The starting design was a 114-residue nanobody that sat against a helix and neighbouring loops of a DUF2849 domain-containing protein from Enhygromyxa salina.

Target sequence: MKLWIITGSATESGAPIYLQTNNRWTHKLSAGHPIASEAERQSLLDAAKAQQRKVCDPYWIEVRRAELGHLAPVSLREKIRAEGPTISLVSTPFSSTTPASRPAAASA

Starting nanobody: QVQLVETGGGLVQPGGSLRLSCTASGFTIDDEAMTWYRQAPGKQRELVAVIGDDSSYTNYTDSVRGRFTISRDNTKNMVYLQMNSLKPEDTAVYYCNVALSDSWGQGTQVTVSS

Co-folded model of the target and the binder:
Amino acid sequence: MKLWIITGSATESGAPIYLQTNNRWTHKLSAGHPIASEAERQSLLDAAKAQQRKVCDPYWIEVRRAELGHLAPVSLREKIRAEGPTISLVSTPFSSTTPASRPAAASA
Amino acid sequence: QVQLVETGGGLVQPGGSLRLSCTASGFTIDDEAMTWYRQAPGKQRELVAVIGDDSSYTNYTDSVRGRFTISRDNTKNMVYLQMNSLKPEDTAVYYCNVALSDSWGQGTQVTVSS
Repeated sequence: MKLWIITGSATESGAPIYLQTNNRWTHKLSAGHPIASEAERQSLLDAAKAQQRKVCDPYWIEVRRAELGHLAPVSLREKIRAEGPTISLVSTPFSSTTPASRPAAASA
Repeated sequence: QVQLVETGGGLVQPGGSLRLSCTASGFTIDDEAMTWYRQAPGKQRELVAVIGDDSSYTNYTDSVRGRFTISRDNTKNMVYLQMNSLKPEDTAVYYCNVALSDSWGQGTQVTVSS
């Protein structure tokens, strides 16, 4: 029943990114690759930590499948992080909006 | 074509050593984190070792830590796995890959048996 996804900050931009299959990263949490095994979760995290030029501070978060099968984070913090600023009453000092925020390298 | 080709497998007695090589073609490994996985008969493929893309970061699964060493030679576009103190439970097909890739080559068979 529990599902997870690997996330982190894009090294070039600081923007949230989410691991997909085949060495791809996406800015959309709902398009991430769900993980159902704790062993696989750990292996993918270990591999992501080695990609220091692509992702900074990778970690896993719990997700669930919403009604239409889309992935949604369990925690409110991660929902806000994935959707970007939604309730900032004061402009944030940072926004990770630079063009250097790119997906992971394309597959062959 | 992007390819990774594993070589260096074979039959070895317990306590022996082997060095696996992984040759990349069609791309350079310079900016890639690289991995070795293995798959024993009847088991799922498991991560064995990883080496980082821009640092001396390495990590190993617990069962091989202290016995196996991953290394890379970017000038030759190669990754290596030095396997020492081999045990029968290390018997598997070993695969090299770019970290987090799901595109697998044929691998190289390592058999540790008396």

All structures and changes in binding described here were predicted by computation, and none was confirmed by measurement. Residues are numbered sequentially along each chain, without an antibody numbering scheme.

In the binder's CDR1, D31 and E32 formed salt bridges with target R53 and K54, while A33 rested on target A50 and Q51. In CDR2, D53 hydrogen-bonded to the target backbone at the end of the helix, and Y57 lay against target K49 and A50. In CDR3, L100 occupied a largely hydrophobic patch that included target L19, W25 and L44, while S101 and D102 hydrogen-bonded to target N22. This design was the first baseline, the best design so far against which a candidate was judged.

## Candidate 1

Y57F/L100F/D102R made the binder far inferior to the baseline in predicted binding. No reliable pose emerged, so the new contacts were unknown. A rigid ring may have fitted poorly where binder L100 had sat, or the charge reversal beside target N22 may have been unfavorable, but the mutations could not be separated. The starting design remained the baseline.

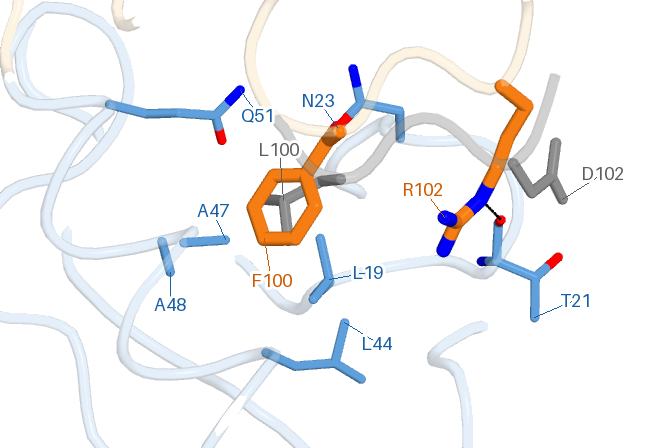
L100F and D102R are shown near target L19, N23, L44 and Q51, with old side chains gray, new ones orange and target residues blue. Here and below, any dashes link polar atoms that lie close in one sampled model; only those that persist from model to model count as bonds in the text.

## Candidate 2

Predicted binding after D31T/V98L/A99Q was far better than that of the baseline. Binder V98 and A99 had only grazed the target. Now L98 rested on target N22 and N23, and Q99 paired its backbone with theirs. The glutamine side chain reached target L19 and the helix, hydrogen-bonding to Q51 and the backbone of L44 and A48.

Binder E32 and A33 also gained hydrogen bonds to target N23, and L100 shifted toward target T21 and H33. This wider network probably outweighed the salt bridge to target R53 that D31T gave up. All three mutations were carried forward as the new baseline.

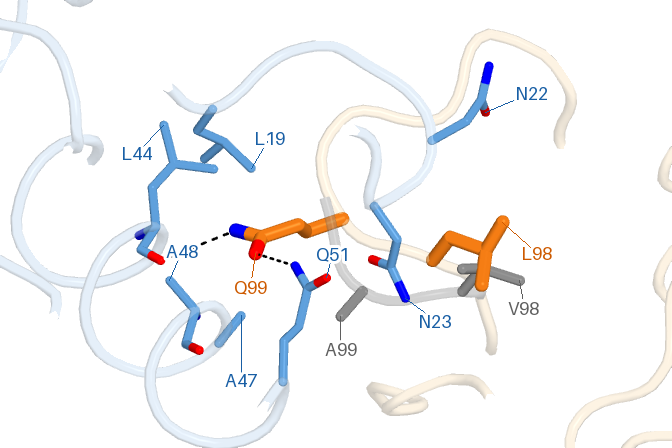
A99Q and V98L are shown with target L19, N22, N23, L44 and Q51, with the old binder laid onto the new pose.

## Candidate 3

Bearing T31V/L100G, the binder was predicted to bind much less strongly, and the baseline stood. The candidate could not be placed with confidence. Binder T31 had made little contact, whereas L100 had covered target L19, T21, H33 and L44. Removing that hydrophobic side chain and making the loop more flexible was therefore the likelier cause.

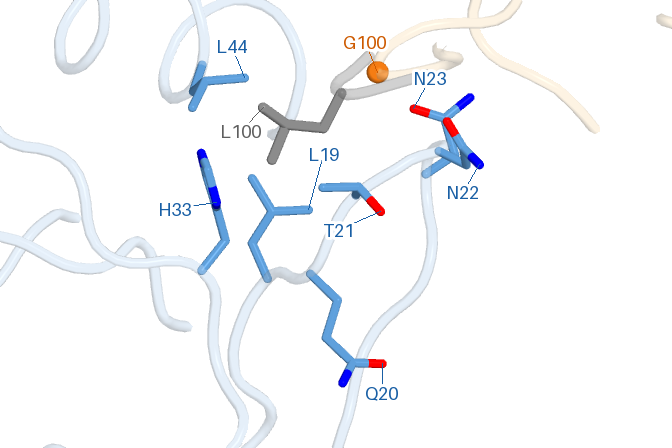
L100G is shown with target L19, T21, H33 and L44.

## Candidate 4

S55D/L98V/Q99A brought a large predicted impairment and was not kept. The shorter residues at binder positions 98 and 99 again only brushed the target, L100 returned toward target N23 and W25, and CDR1 lost its bonds to target N23 and K54. Position 55 made no lasting contact before or after, which pointed to the two reversions as the probable cause.

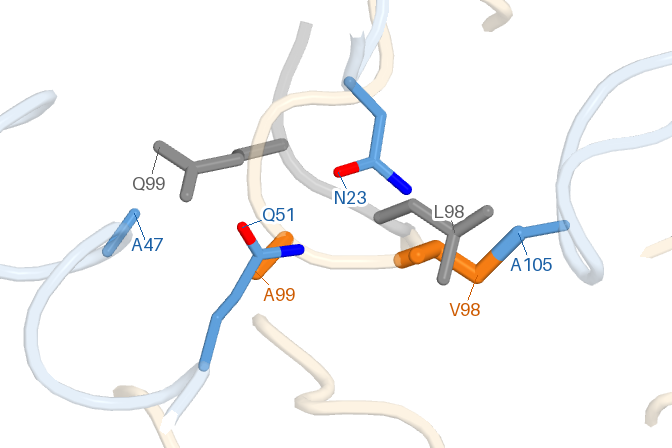
Q99A and L98V are shown with target N23, A47 and Q51, with the old binder laid onto the new pose.

## Candidate 5

The change was T35I/D54V, and the modelled hold on the target became tighter. Binder I35 settled against target A47, which threonine had scarcely reached; a larger nonpolar side chain plausibly suited that alanine's methyl group. V54 only skimmed target Q52 and R53, where aspartate had made no lasting contact, but neighbouring binder D53 gained a backbone hydrogen bond to R53. Framework L47 lost contact with target S43. Neither mutation could be credited alone, and both entered the baseline.

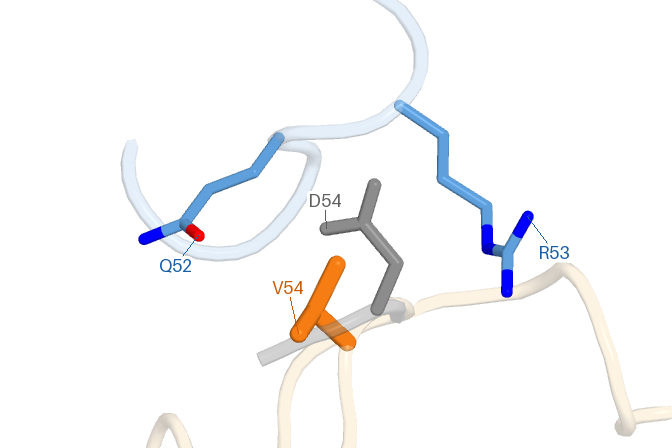
D54V is shown beside target Q52 and R53.

## Candidate 6

Under V50Q/G52S/S101A, predicted affinity fell sharply, and the baseline was retained. Binder Q50 kept valine's contact with target A50 and added a hydrogen bond to the backbone of D46. S52 met target A50 more closely than glycine had, while position 101 stayed marginal. However, binder I35 left target A47. Extra bulk against the helix may have disturbed the fit, although the contacts did not explain so large a loss.

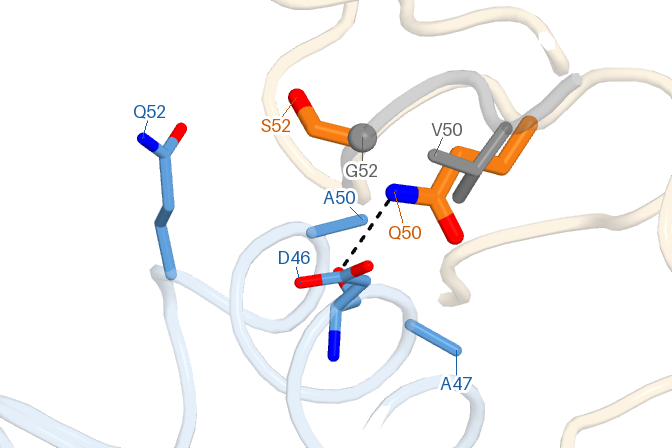
V50Q and G52S are shown with target D46, A47, A50 and Q52.

## Candidate 7

In terms of computed binding, E32V/I35L/G52R left the binder far inferior to the baseline, and it was set aside. No dependable pose was found. Valine could not reproduce the bonds from binder E32 to target N23 and K54, and arginine may have been too large for a glycine site next to target A50. The effect of reshaping position 35 was unknown.

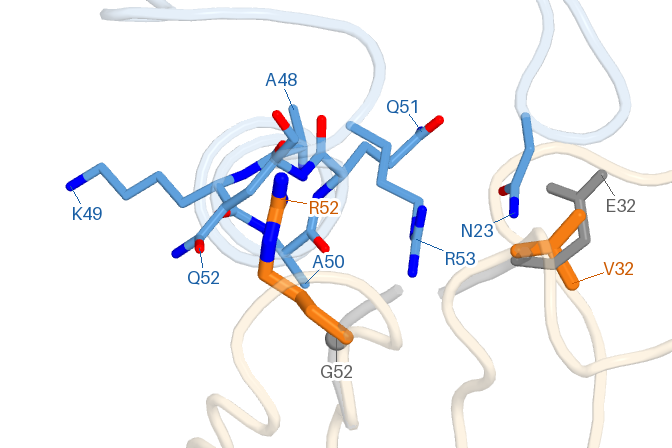
G52R and E32V are shown with target N23, A50, Q51 and R53, with the variant laid onto the earlier design's pose.

## Candidate 8

After A33Q/V50Y/Q99T, modelled binding was far worse, so the baseline stayed. Binder T99 retained the backbone pairing with target N22 and N23 but lacked glutamine's reach to L19 and the helix. Q33 added a hydrogen bond to the backbone of target A47, Y50 lay on target D46 instead of A50, and binder I35 lost its contact. The larger residues at 33 and 50 may have crowded the helix.

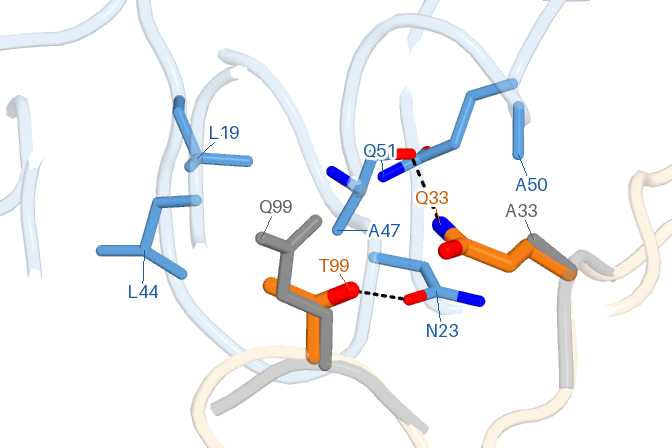
Q99T and A33Q are shown with target L19, N23, A47 and Q51, with the old binder laid onto the new pose.

## Candidate 9

With E32L/L100Q/D102L, the binder was expected to bind much less strongly, and the mutations were dropped. Binder L32 lost the bonds to target N23 and K54, and L102 lost those to target N22. Q100 left the hydrophobic patch, and contacts from binder A33 and I35 also lapsed. Placing nonpolar residues at polar sites, and a polar one at a nonpolar site, probably undermined the interface in several places.

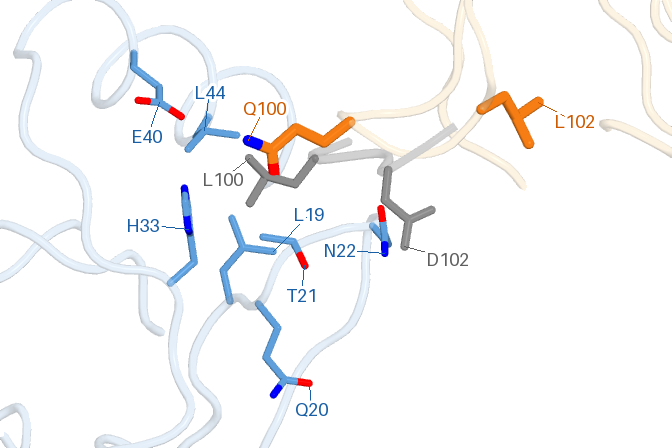
L100Q and D102L are shown with target L19, T21, N22, H33 and L44.

## Candidate 10

D53N/V54E/D102L produced a predicted impairment and was not adopted. Although similar to aspartate in size, binder N53 lost the hydrogen bonds to target A50, Q52 and R53, suggesting that this stretch of backbone preferred a carboxylate partner. E54 found no steady partner and L102 gave up the bonds to target N22, so either could have contributed.

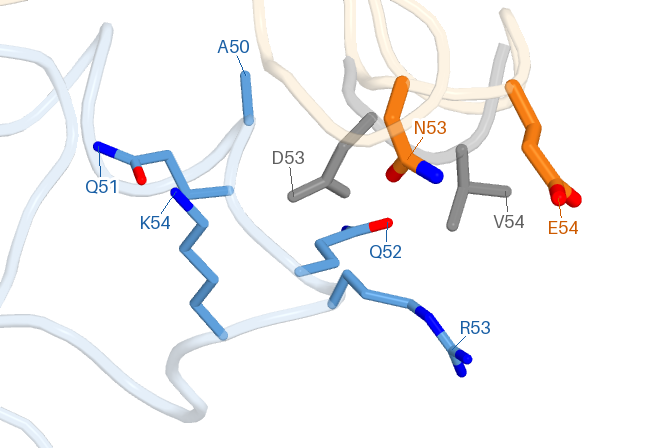
D53N and V54E are shown with target residues A50 through K54.

## Candidate 11

The mutations were V50D/Y57P/L100Q, and the computed hold was much looser, leaving the baseline in place. The binder had no convincing pose. V50 and Y57 had covered target A50, and L100 had covered target L19 and L44. Charged or polar replacements presumably suited these surfaces poorly, while proline removed the aromatic ring and may have distorted CDR2.

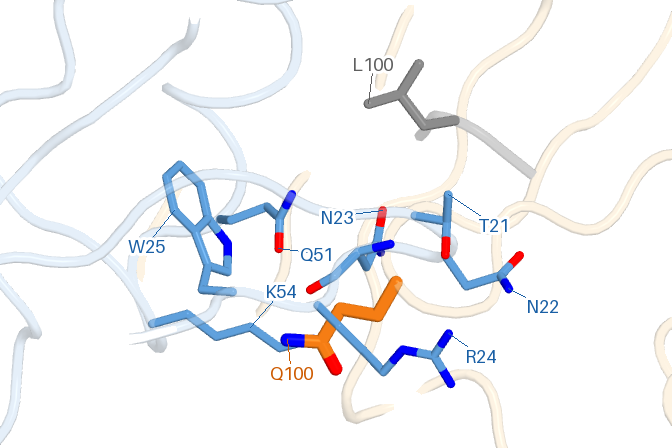
L100Q is shown with target T21, N22, N23 and W25, with the variant laid onto the earlier design's pose.

## Candidate 12

Under L98V/Q99A/S101G, predicted affinity hardly moved, and the baseline was unchanged. Binder A99 lost glutamine's side-chain contacts but kept its backbone bonds to target N22 and N23. V98 still rested on that pair, and position 101 remained peripheral, although binder A33, I35 and Y57 lost some packing.

The same reversions had accompanied a large loss in candidate 4, where the backbone pairing at position 99 disappeared. That pairing may therefore have mattered more than the glutamine side chain, though the two candidates also differed elsewhere.

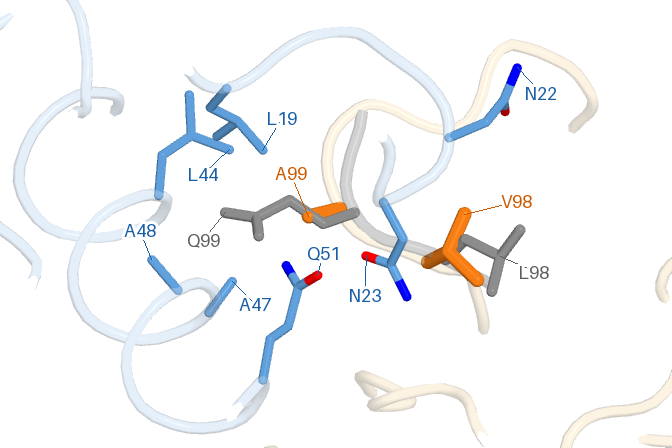
Q99A and L98V are shown with target L19, N22, N23, L44 and Q51.

## Candidate 13

E32A/A33G/Y57R rendered the binder far inferior in predicted binding, and it was discarded. No trustworthy pose was obtained. The mutations removed the carboxylate paired with target K54, the methyl group against target A50 and Q51, and the ring over target K49. Arginine near that lysine may also have been repelled.

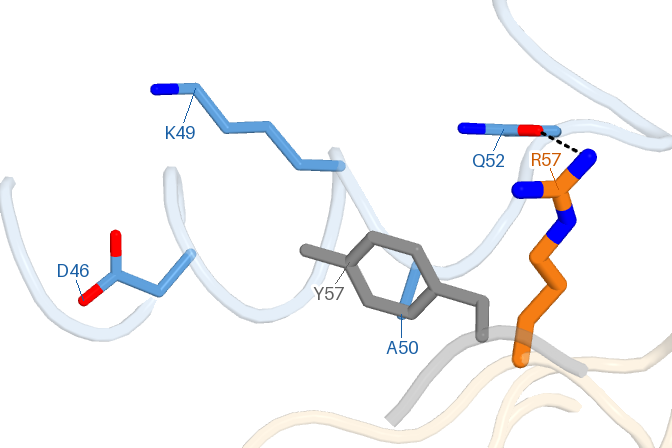
Y57R is shown with target D46, K49, A50 and Q52.

## Candidate 14

Binding after Y57Q/Q99I/L100Q was computed to be far worse than that of the baseline, which was kept. Binder Q57 only grazed the surface that tyrosine had covered. I99 packed broadly but lost the hydrogen bonds to target N22, L44 and Q51, and binder A33 lost its bond to target N23. Here Q100 preserved leucine's contacts, though burying a polar amide may still have been costly.

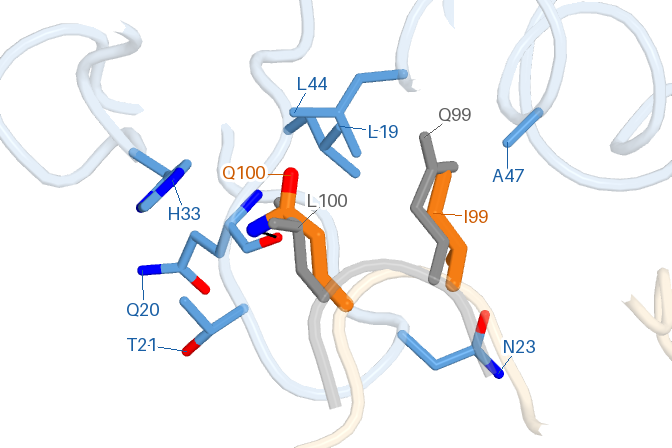
Q99I and L100Q are shown with target L19, T21, N23, H33 and L44.

## Candidate 15

Carrying T31D/E32D/Q99A, the binder was predicted to bind less strongly and did not replace the baseline. D31 restored the salt bridge to target R53, D32 kept glutamate's partners, and A99 retained its backbone bonds. Glutamine's side-chain contacts vanished, as did the packing of binder A33 on target Q51. Since candidate 12 had tolerated those losses, the contacts did not fully explain the decline.

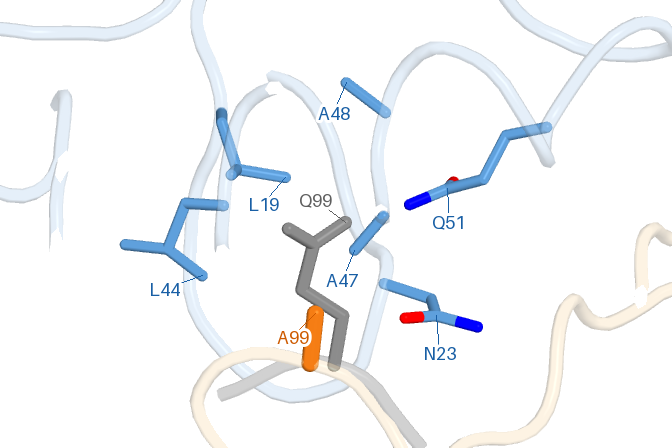
Q99A is shown with target L19, N23, L44, A47 and Q51.

## Candidate 16

V54L/S101R was predicted to be a wash and was not carried forward. Both longer side chains made fuller contact than their predecessors, L54 with target Q52 and R53, and R101 with target N22. Binder L100, however, lost its backbone bond to N22, which may have offset any benefit.

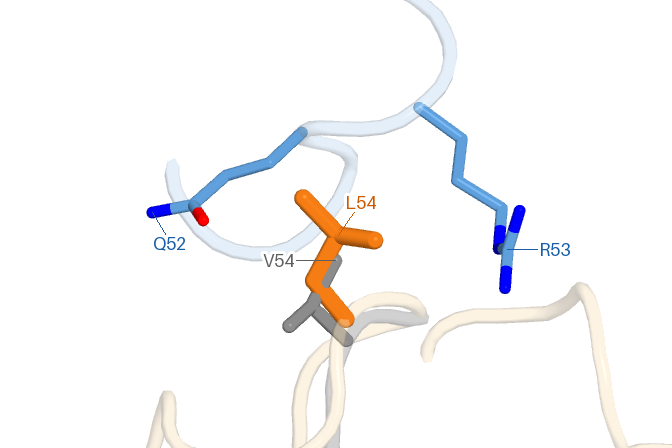
V54L is shown beside target Q52 and R53.

## The resulting design

Candidate 5 was the best design overall. It carried D31T/T35I/D54V/V98L/A99Q, had a confidently modelled interface, and was predicted to bind far better than the start.

Final sequence: QVQLVETGGGLVQPGGSLRLSCTASGFTIDTEAMIWYRQAPGKQRELVAVIGDVSSYTNYTDSVRGRFTISRDNTKNMVYLQMNSLKPEDTAVYYCNLQLSDSWGQGTQVTVSS

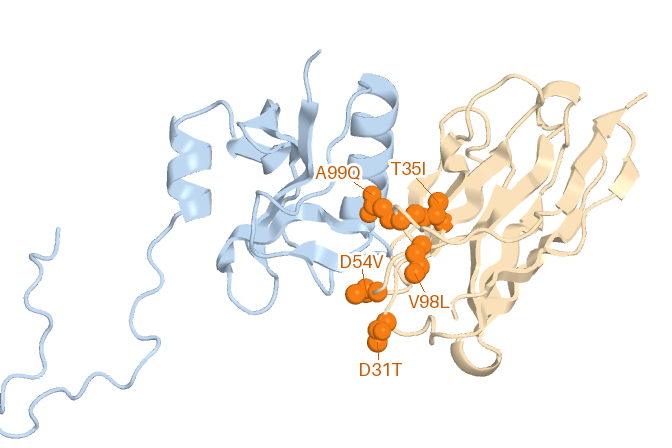
The whole final complex is shown with the target pale blue, the binder pale orange and the side chains that differ from the start as orange spheres.

The predictions favored a binder that held target N22 and N23 through backbone hydrogen bonds from positions 33, 99 and 100, supported by L98 and D102. Glutamine at binder position 99 linked that loop to the helix, although alanine was tolerated in one combination that preserved the pairing. The favored nonpolar contacts were binder L100 on target L19 and L44, I35 on target A47, compact A33 and V50 on target A50, and aromatic Y57 over target K49. Acidic side chains suited binder position 32, facing target N23 and K54, and position 53, facing the backbone just beyond the helix.

Because mutations always came in groups, these individual preferences remained inferences. Taken together, the predictions argued against enlarging binder positions 33, 50 or 52, removing the carboxylates at 32 or 53, and replacing Y57 or L100, even when the change brought new contacts elsewhere.